User: The target is a ParE-like toxin domain-containing protein, possibly just one domain of it, and the binder is a nanobody.

Target sequence: MIKVQLSNDNVLRVHYKAPQRIITKAVQLANEFINGSLLPRKLSNGKLRVIDVDTNNRIVIESTGKINLYEHQQYNKKIKLISR

Starting nanobody: QVQLVESGGGLVQPGGSLRLSCAASGFTFSDYGMNWVRQPPGKGLEWVSGINPKGDIKTYADSVEGRFTIIRDNDKKMVYLQMTSLKTEDTAVYYCAKDKNKEGKFGFDTSDLDSEGQGTQVTVSS

Predicted starting complex, target first:
């Protein structure tokens, strides 16, 4: 797991070996969320919030406020585990 | 020939600070991501931090996030590692490393990195 610097002392937690272009886009989207200009969609009865980076890459915001980048297969496994 | 020369290491007490420097030559510096890796005594290489070519994306291993800051100066072809709140587990030889490819991947391991220098020793001891 790698931590990427975000605005206002926040961090993006990266859970796979992501291409630089994906991390760059994810940082942009995460910072828009932090400054309030982007609203994530809600999942799992509102316990998770999600931002789509592209078809294969997702930002997941935990109820703790932790901001995570998952590849699509990791995301699907994570969501399935939580919904049980 | 790619050359990376590390400096700024030393002996420091826990809670102390150091700033490591890396002078780069032999390649188009601004085209490549740069990294710090370290080798603790008796262990393999461990990735510490990375920075993209532009310098606006900075990445850190979980163990150093919030304590270390990576900086690059493309005009001077320099990379720095500002270390604060140093711990005994930070004791290692620190190496500067260039991404092997221009579309570098931020490191989960050292396999995509070129480490060419002799390193600089950091010792954190009370």
């Amino acid at each position: 797991m790698i931590k990427v610097q975000l605005s206002n002392d926040n961090v993006l937690r990266v859970h796979y070996k992501a291409p630089q272009r994906i991390i760059t886009k994810a940082v942009q989207l995460a910072n828009e969320f932090i400054n309030g200009s982007l609203l994530p969609r809600k999942l799992s009865n509102g316990k998770l919030r999600v931002i789509d980076v592209d078809t294969n890459n997702r930002i997941v915001i935990e109820s703790t406020g932790k901001i995570n980048l998952y590849e699509h297969q990791q995301y699907n496994k994570k969501i399935k585990l939580i919904s049980r | 020939q790619v050359q990376l020369v590390e400096s700024g290491g030393g002996l420091v007490q826990p809670g102390g600070s150091l700033r490591l420097s890396c002078a780069a030559s032999g390649f188009t510096f601004s085209d490549y991501g740069m990294n710090w890796v370290r080798q603790p005594p008796g262990k393999g290489l461990e990735w510490v931090s990375g920075i993209n070519p532009k310098g606006d994306i900075k990445t850190y291993a979980d163990s150093v996030e919030g304590r270390f800051t990576i900086i690059r100066d493309n005009d001077k072809k320099m990379v720095y590692l500002q270390m604060t709140s140093l711990k005994t587990e930070d004791t290692a030889v620190y190496y500067c490393a260039k991404d092997k490819n221009k579309e570098g991947k931020f490191g989960f391991d050292t396999s995509d990195l070129d480490s060419e220098g002799q390193g600089t020793q950091v010792t954190v001891s009370s």

What does the site look like?

Reply: It combines the target's strand residues I2, K3, V4, Q5 and V11, loop residues M1 and Y16 through P19, and helix residues Q20, I23 and T24. Numbering runs sequentially along each chain, with no antibody scheme. All structures and binding effects here are computed, and none has been tested experimentally.

User: What does T59Y+G107I do to the starting nanobody?

Reply: Predicted binding is essentially unchanged. Neither version can be placed reliably on the target, so there are no contacts to compare. The start remains the working design.

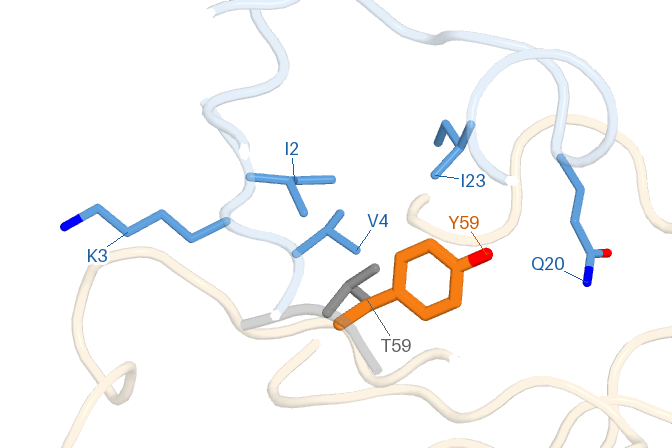
T59Y near target I2, V4 and I23, with the old side chain gray, the new one orange and target residues blue. Here and below, any dashes link polar atoms that lie close in one sampled model; the text follows the consensus of the predictions, so the two can differ.

User: What about F108Y?

Reply: F108Y ranks better and becomes the working design. A credible pose now emerges, with binder Y108 against target I2, Y16 and K17 and hydrogen-bonded to the Y16 backbone. Tyrosine keeps the ring and adds a hydroxyl, which may help anchor it to this loop.

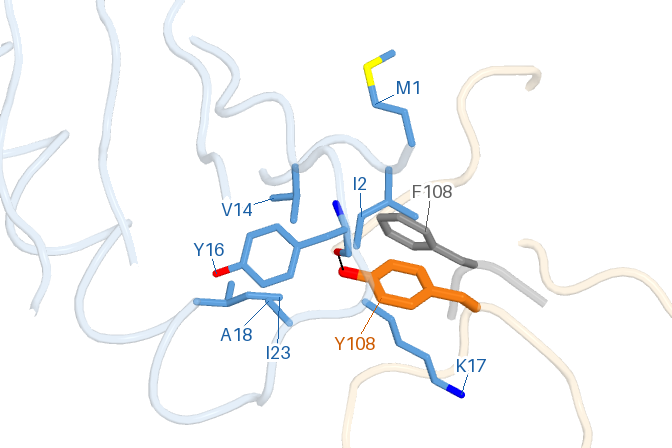
F108Y with target I2, Y16 and K17.

User: And K105F?

Reply: Predicted affinity is higher, so K105F is carried forward. The lysine contacts only target K17, whereas phenylalanine lies along K17, A18 and P19. A ring probably suits the nonpolar alanine and proline, and it also removes a positive charge beside K17.

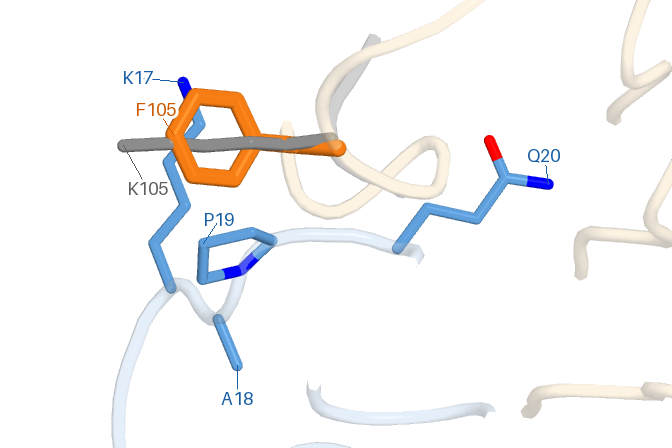
K105F beside target K17, A18 and P19.

User: How does T59Y fare alone, on this working design?

Reply: It ranks about the same, and T59 stays. Threonine already touches target I2 and V4. Tyrosine also reaches I23, but the added contact brings no evident benefit.

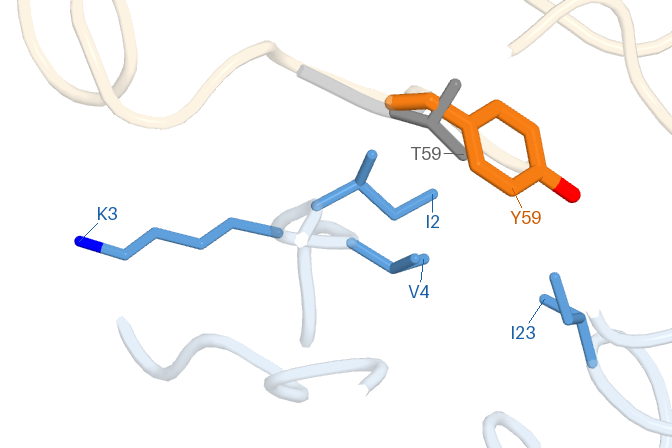
T59Y with target I2, V4 and I23.

User: What happens with E103Y+D109S?

Reply: The pair is far inferior by the score and is dropped. Beforehand, binder E103 has no stable contact and D109 forms a salt bridge with target K17. Afterwards, the pose is uncertain. Losing the charge pair could contribute, but the trial cannot separate the mutations.

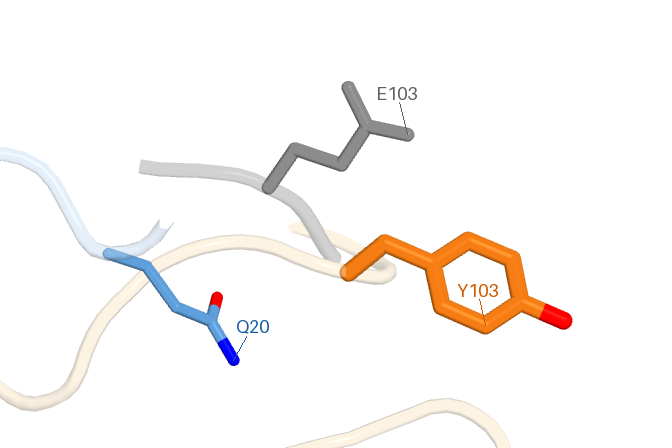
E103Y near target Q20, with the variant overlaid on the earlier pose.

User: And T59P?

Reply: T59P is predicted to bind worse. Threonine's packing against target I2 and V4 gives way to glancing contact. Binder K58 also loses its backbone hydrogen bond with target Q5, and binder E65 its salt bridge with target K3. Proline's constrained backbone probably disturbs the pairing with this strand.

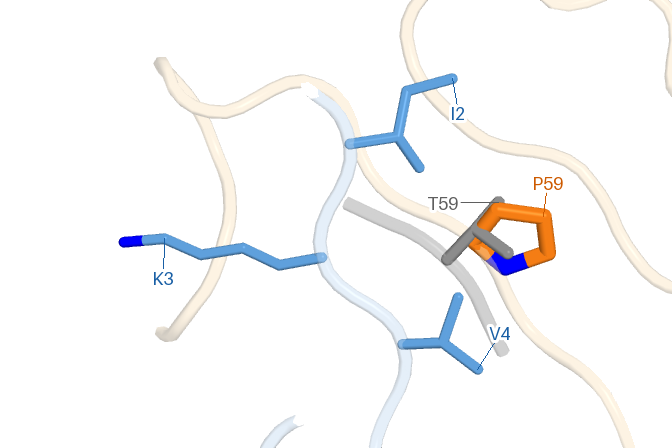
T59P beside target I2, K3 and V4.

User: What does D109T+S111L do?

Reply: Predicted binding is greatly reduced, and the variant has no reliable pose. Threonine cannot reproduce D109's salt bridge to target K17, while binder S111 has no steady contact to lose. Either mutation could be responsible.

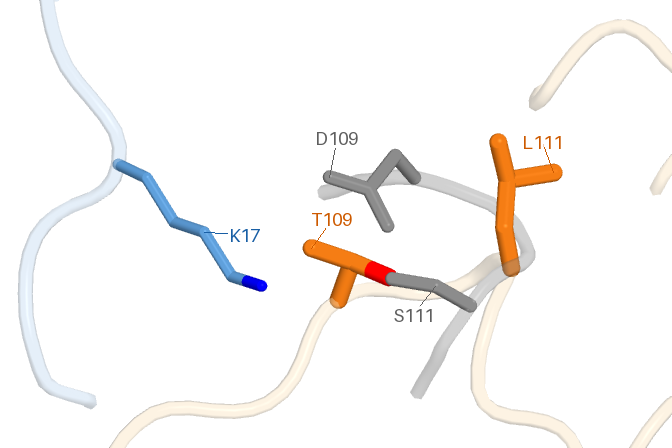
D109T+S111L and target K17, with the variant superimposed on the earlier pose.

User: How about I57G?

Reply: It ranks far worse. Binder I57 rests against target V27, and with glycine the nanobody cannot be placed confidently. Removing the side chain likely costs hydrophobic packing and may loosen the backbone.

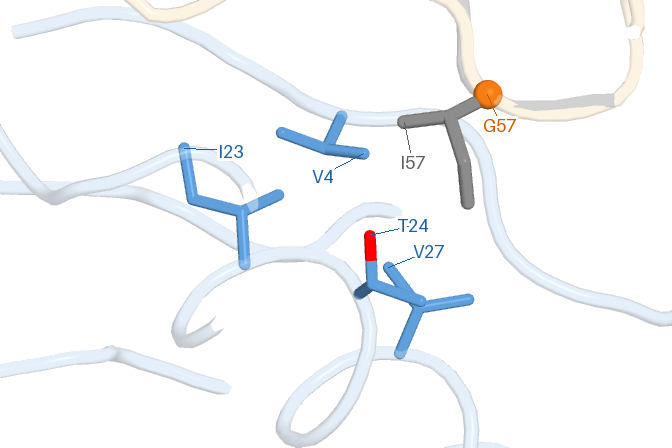
I57G overlaid on the earlier pose, near target I23, T24 and V27.

User: What comes of T59L+Y108D?

Reply: The pair is far inferior by the score, so neither is kept. In the working design, binder T59 sits against target I2 and V4, and binder Y108 against target I2, Y16 and K17. The variant has no dependable placement. Swapping the ring for a small, charged aspartate plausibly costs that packing, but the leucine may also contribute.

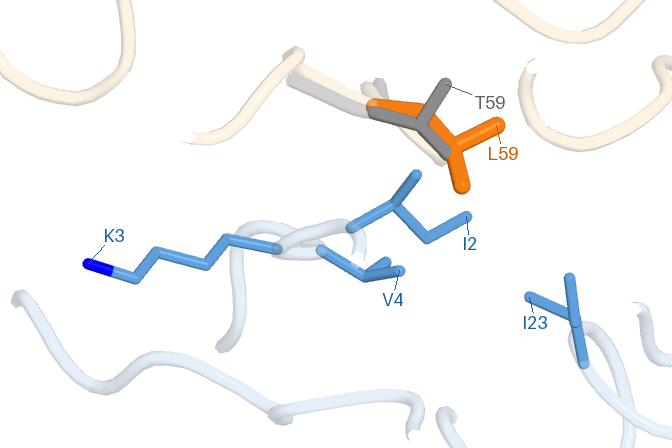
T59L near target I2, V4 and I23.

User: And I57L?

Reply: Predicted affinity is lower, so I57 stays. Leucine keeps the contact with target V27 and adds T24, but binder Y108 stops packing against target Y16. The different branching may shift how the nanobody sits.

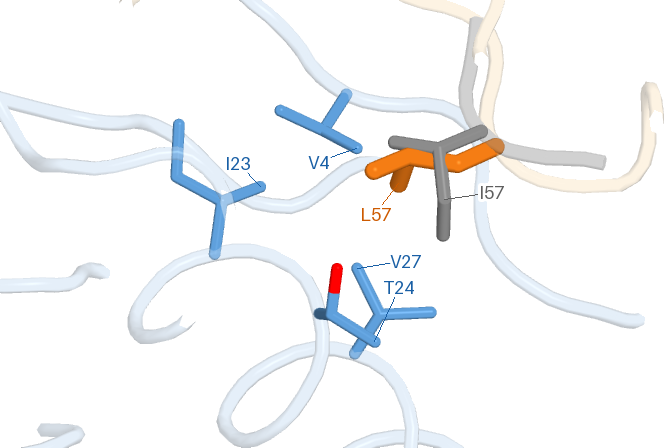
I57L beside target I23, T24 and V27.

User: What about E103D+F106W?

Reply: This pair is superior by the score and joins the working design. Binder W106 meets target Q20 and I23, as phenylalanine does, and D103 grazes Q20 where E103 has no steady partner. Binder T59 loses contact with target I2. The larger ring may cover the helix better, though neither mutation is tested alone.

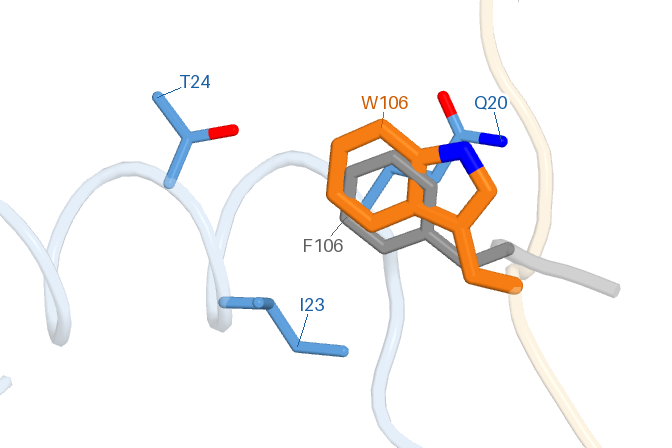
F106W against target Q20, I23 and T24.

User: How does K58V fare?

Reply: K58V is predicted to bind far worse. Both residues pack against target Q5 and share a backbone hydrogen bond with it, and binder T59 even regains target I2. The contacts do not explain this result.

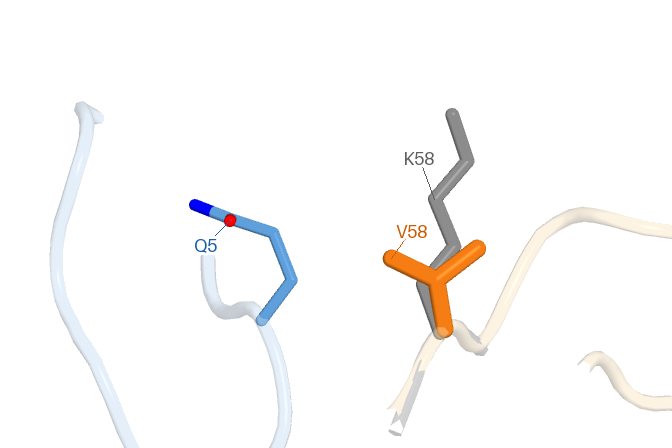
K58V beside target Q5.

User: What does F105K do?

Reply: Predicted affinity is much lower. Phenylalanine's packing across target K17, A18 and P19 is replaced by a lysine that only brushes K17 and Q20. This supports the inference that the loop favors a ring over a positive charge here.

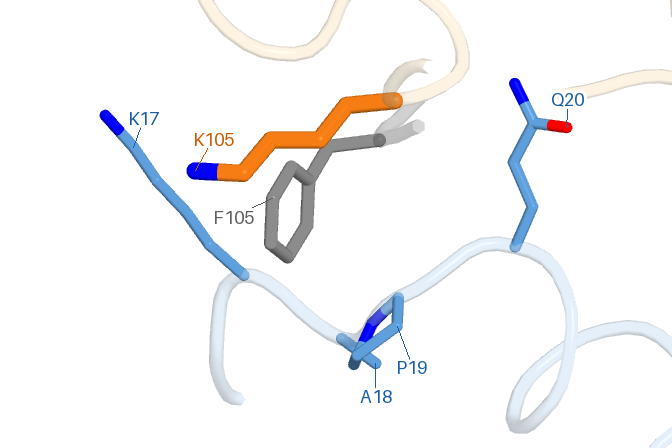
F105K with target K17 through Q20.

User: And W106M?

Reply: It is inferior by the score, so W106 stays. Methionine keeps contact with target Q20 but loses I23, and binder D99 loses its hydrogen bond to Q20. A slender, flexible side chain seems less able to span the helix surface.

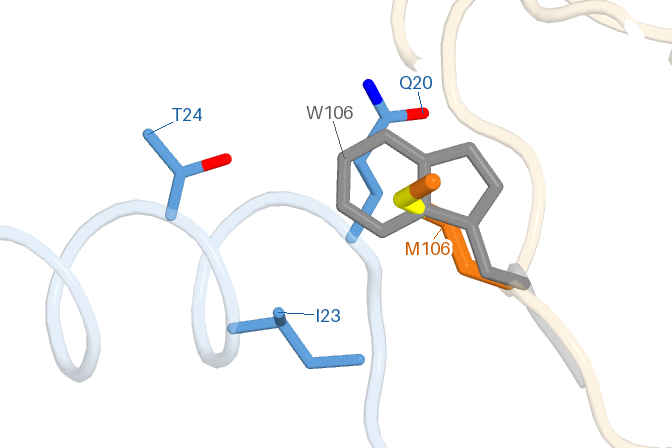
W106M near target Q20, I23 and T24.

User: What happens with Y32S+G104S?

Reply: Predicted binding is improved, and both are kept. Binder position 32 has no stable target contact either way. G104 and S104 each hydrogen-bond to target Q20 through their own backbone, and binder D109 loses its salt bridge to target K17. These contacts offer no clear reason for the gain, but suggest that the bridge is dispensable here.

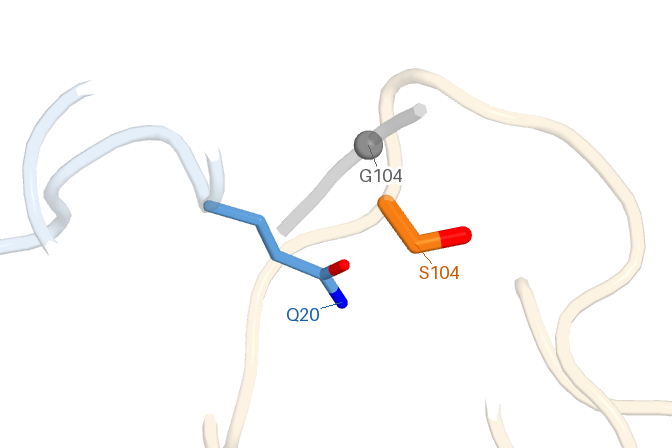
G104S beside target Q20.

User: And D31K+D109E?

Reply: The pair ranks far worse and is discarded. Binder position 31 makes no steady contact before or after, and E109 merely skims target K17, where D109 now has no lasting partner. Such small contact changes leave the drop unexplained.

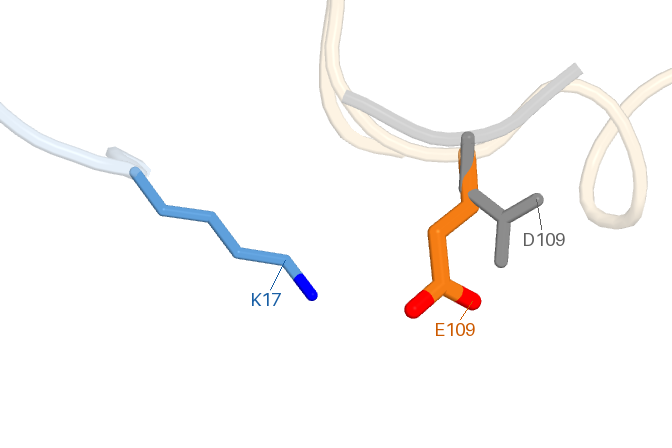
D109E near target K17.

User: Which design is best overall?

Reply: It is the one carrying Y32S+E103D+G104S+K105F+F106W+F108Y. It ranks far better than the start, with moderate confidence in its predicted interface.

Final sequence: QVQLVESGGGLVQPGGSLRLSCAASGFTFSDSGMNWVRQPPGKGLEWVSGINPKGDIKTYADSVEGRFTIIRDNDKKMVYLQMTSLKTEDTAVYYCAKDKNKDSFWGYDTSDLDSEGQGTQVTVSS

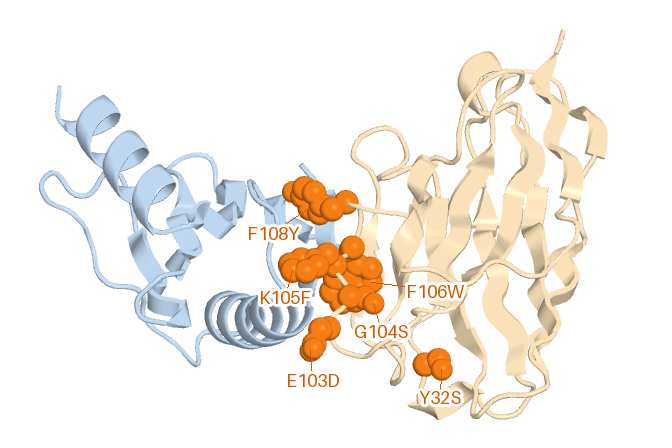
The final complex, with the target pale blue, the binder pale orange and side chains that differ from the start as orange spheres.

User: What does this target want from a binder?

Reply: The predictions favor aromatic side chains over the target's loop and helix: binder Y108 at Y16 and K17, F105 across K17 to P19, and W106 on Q20 and I23. The backbone of binder S104 adds a hydrogen bond to Q20.

Along the target's strand, they favor backbone pairing from binder K58 to Q5 and Y60 to K3, with acidic D62 and E65 meeting K3's charge. Binder W47, T59 and I57 supply packing against target I2, V4 and T24, respectively.

They disfavor glycine or leucine at binder position 57, valine at 58, proline at 59, lysine at 105 and methionine at 106. Putting aspartate at 108 or replacing D109 also warrants caution, although that evidence comes only from paired mutations.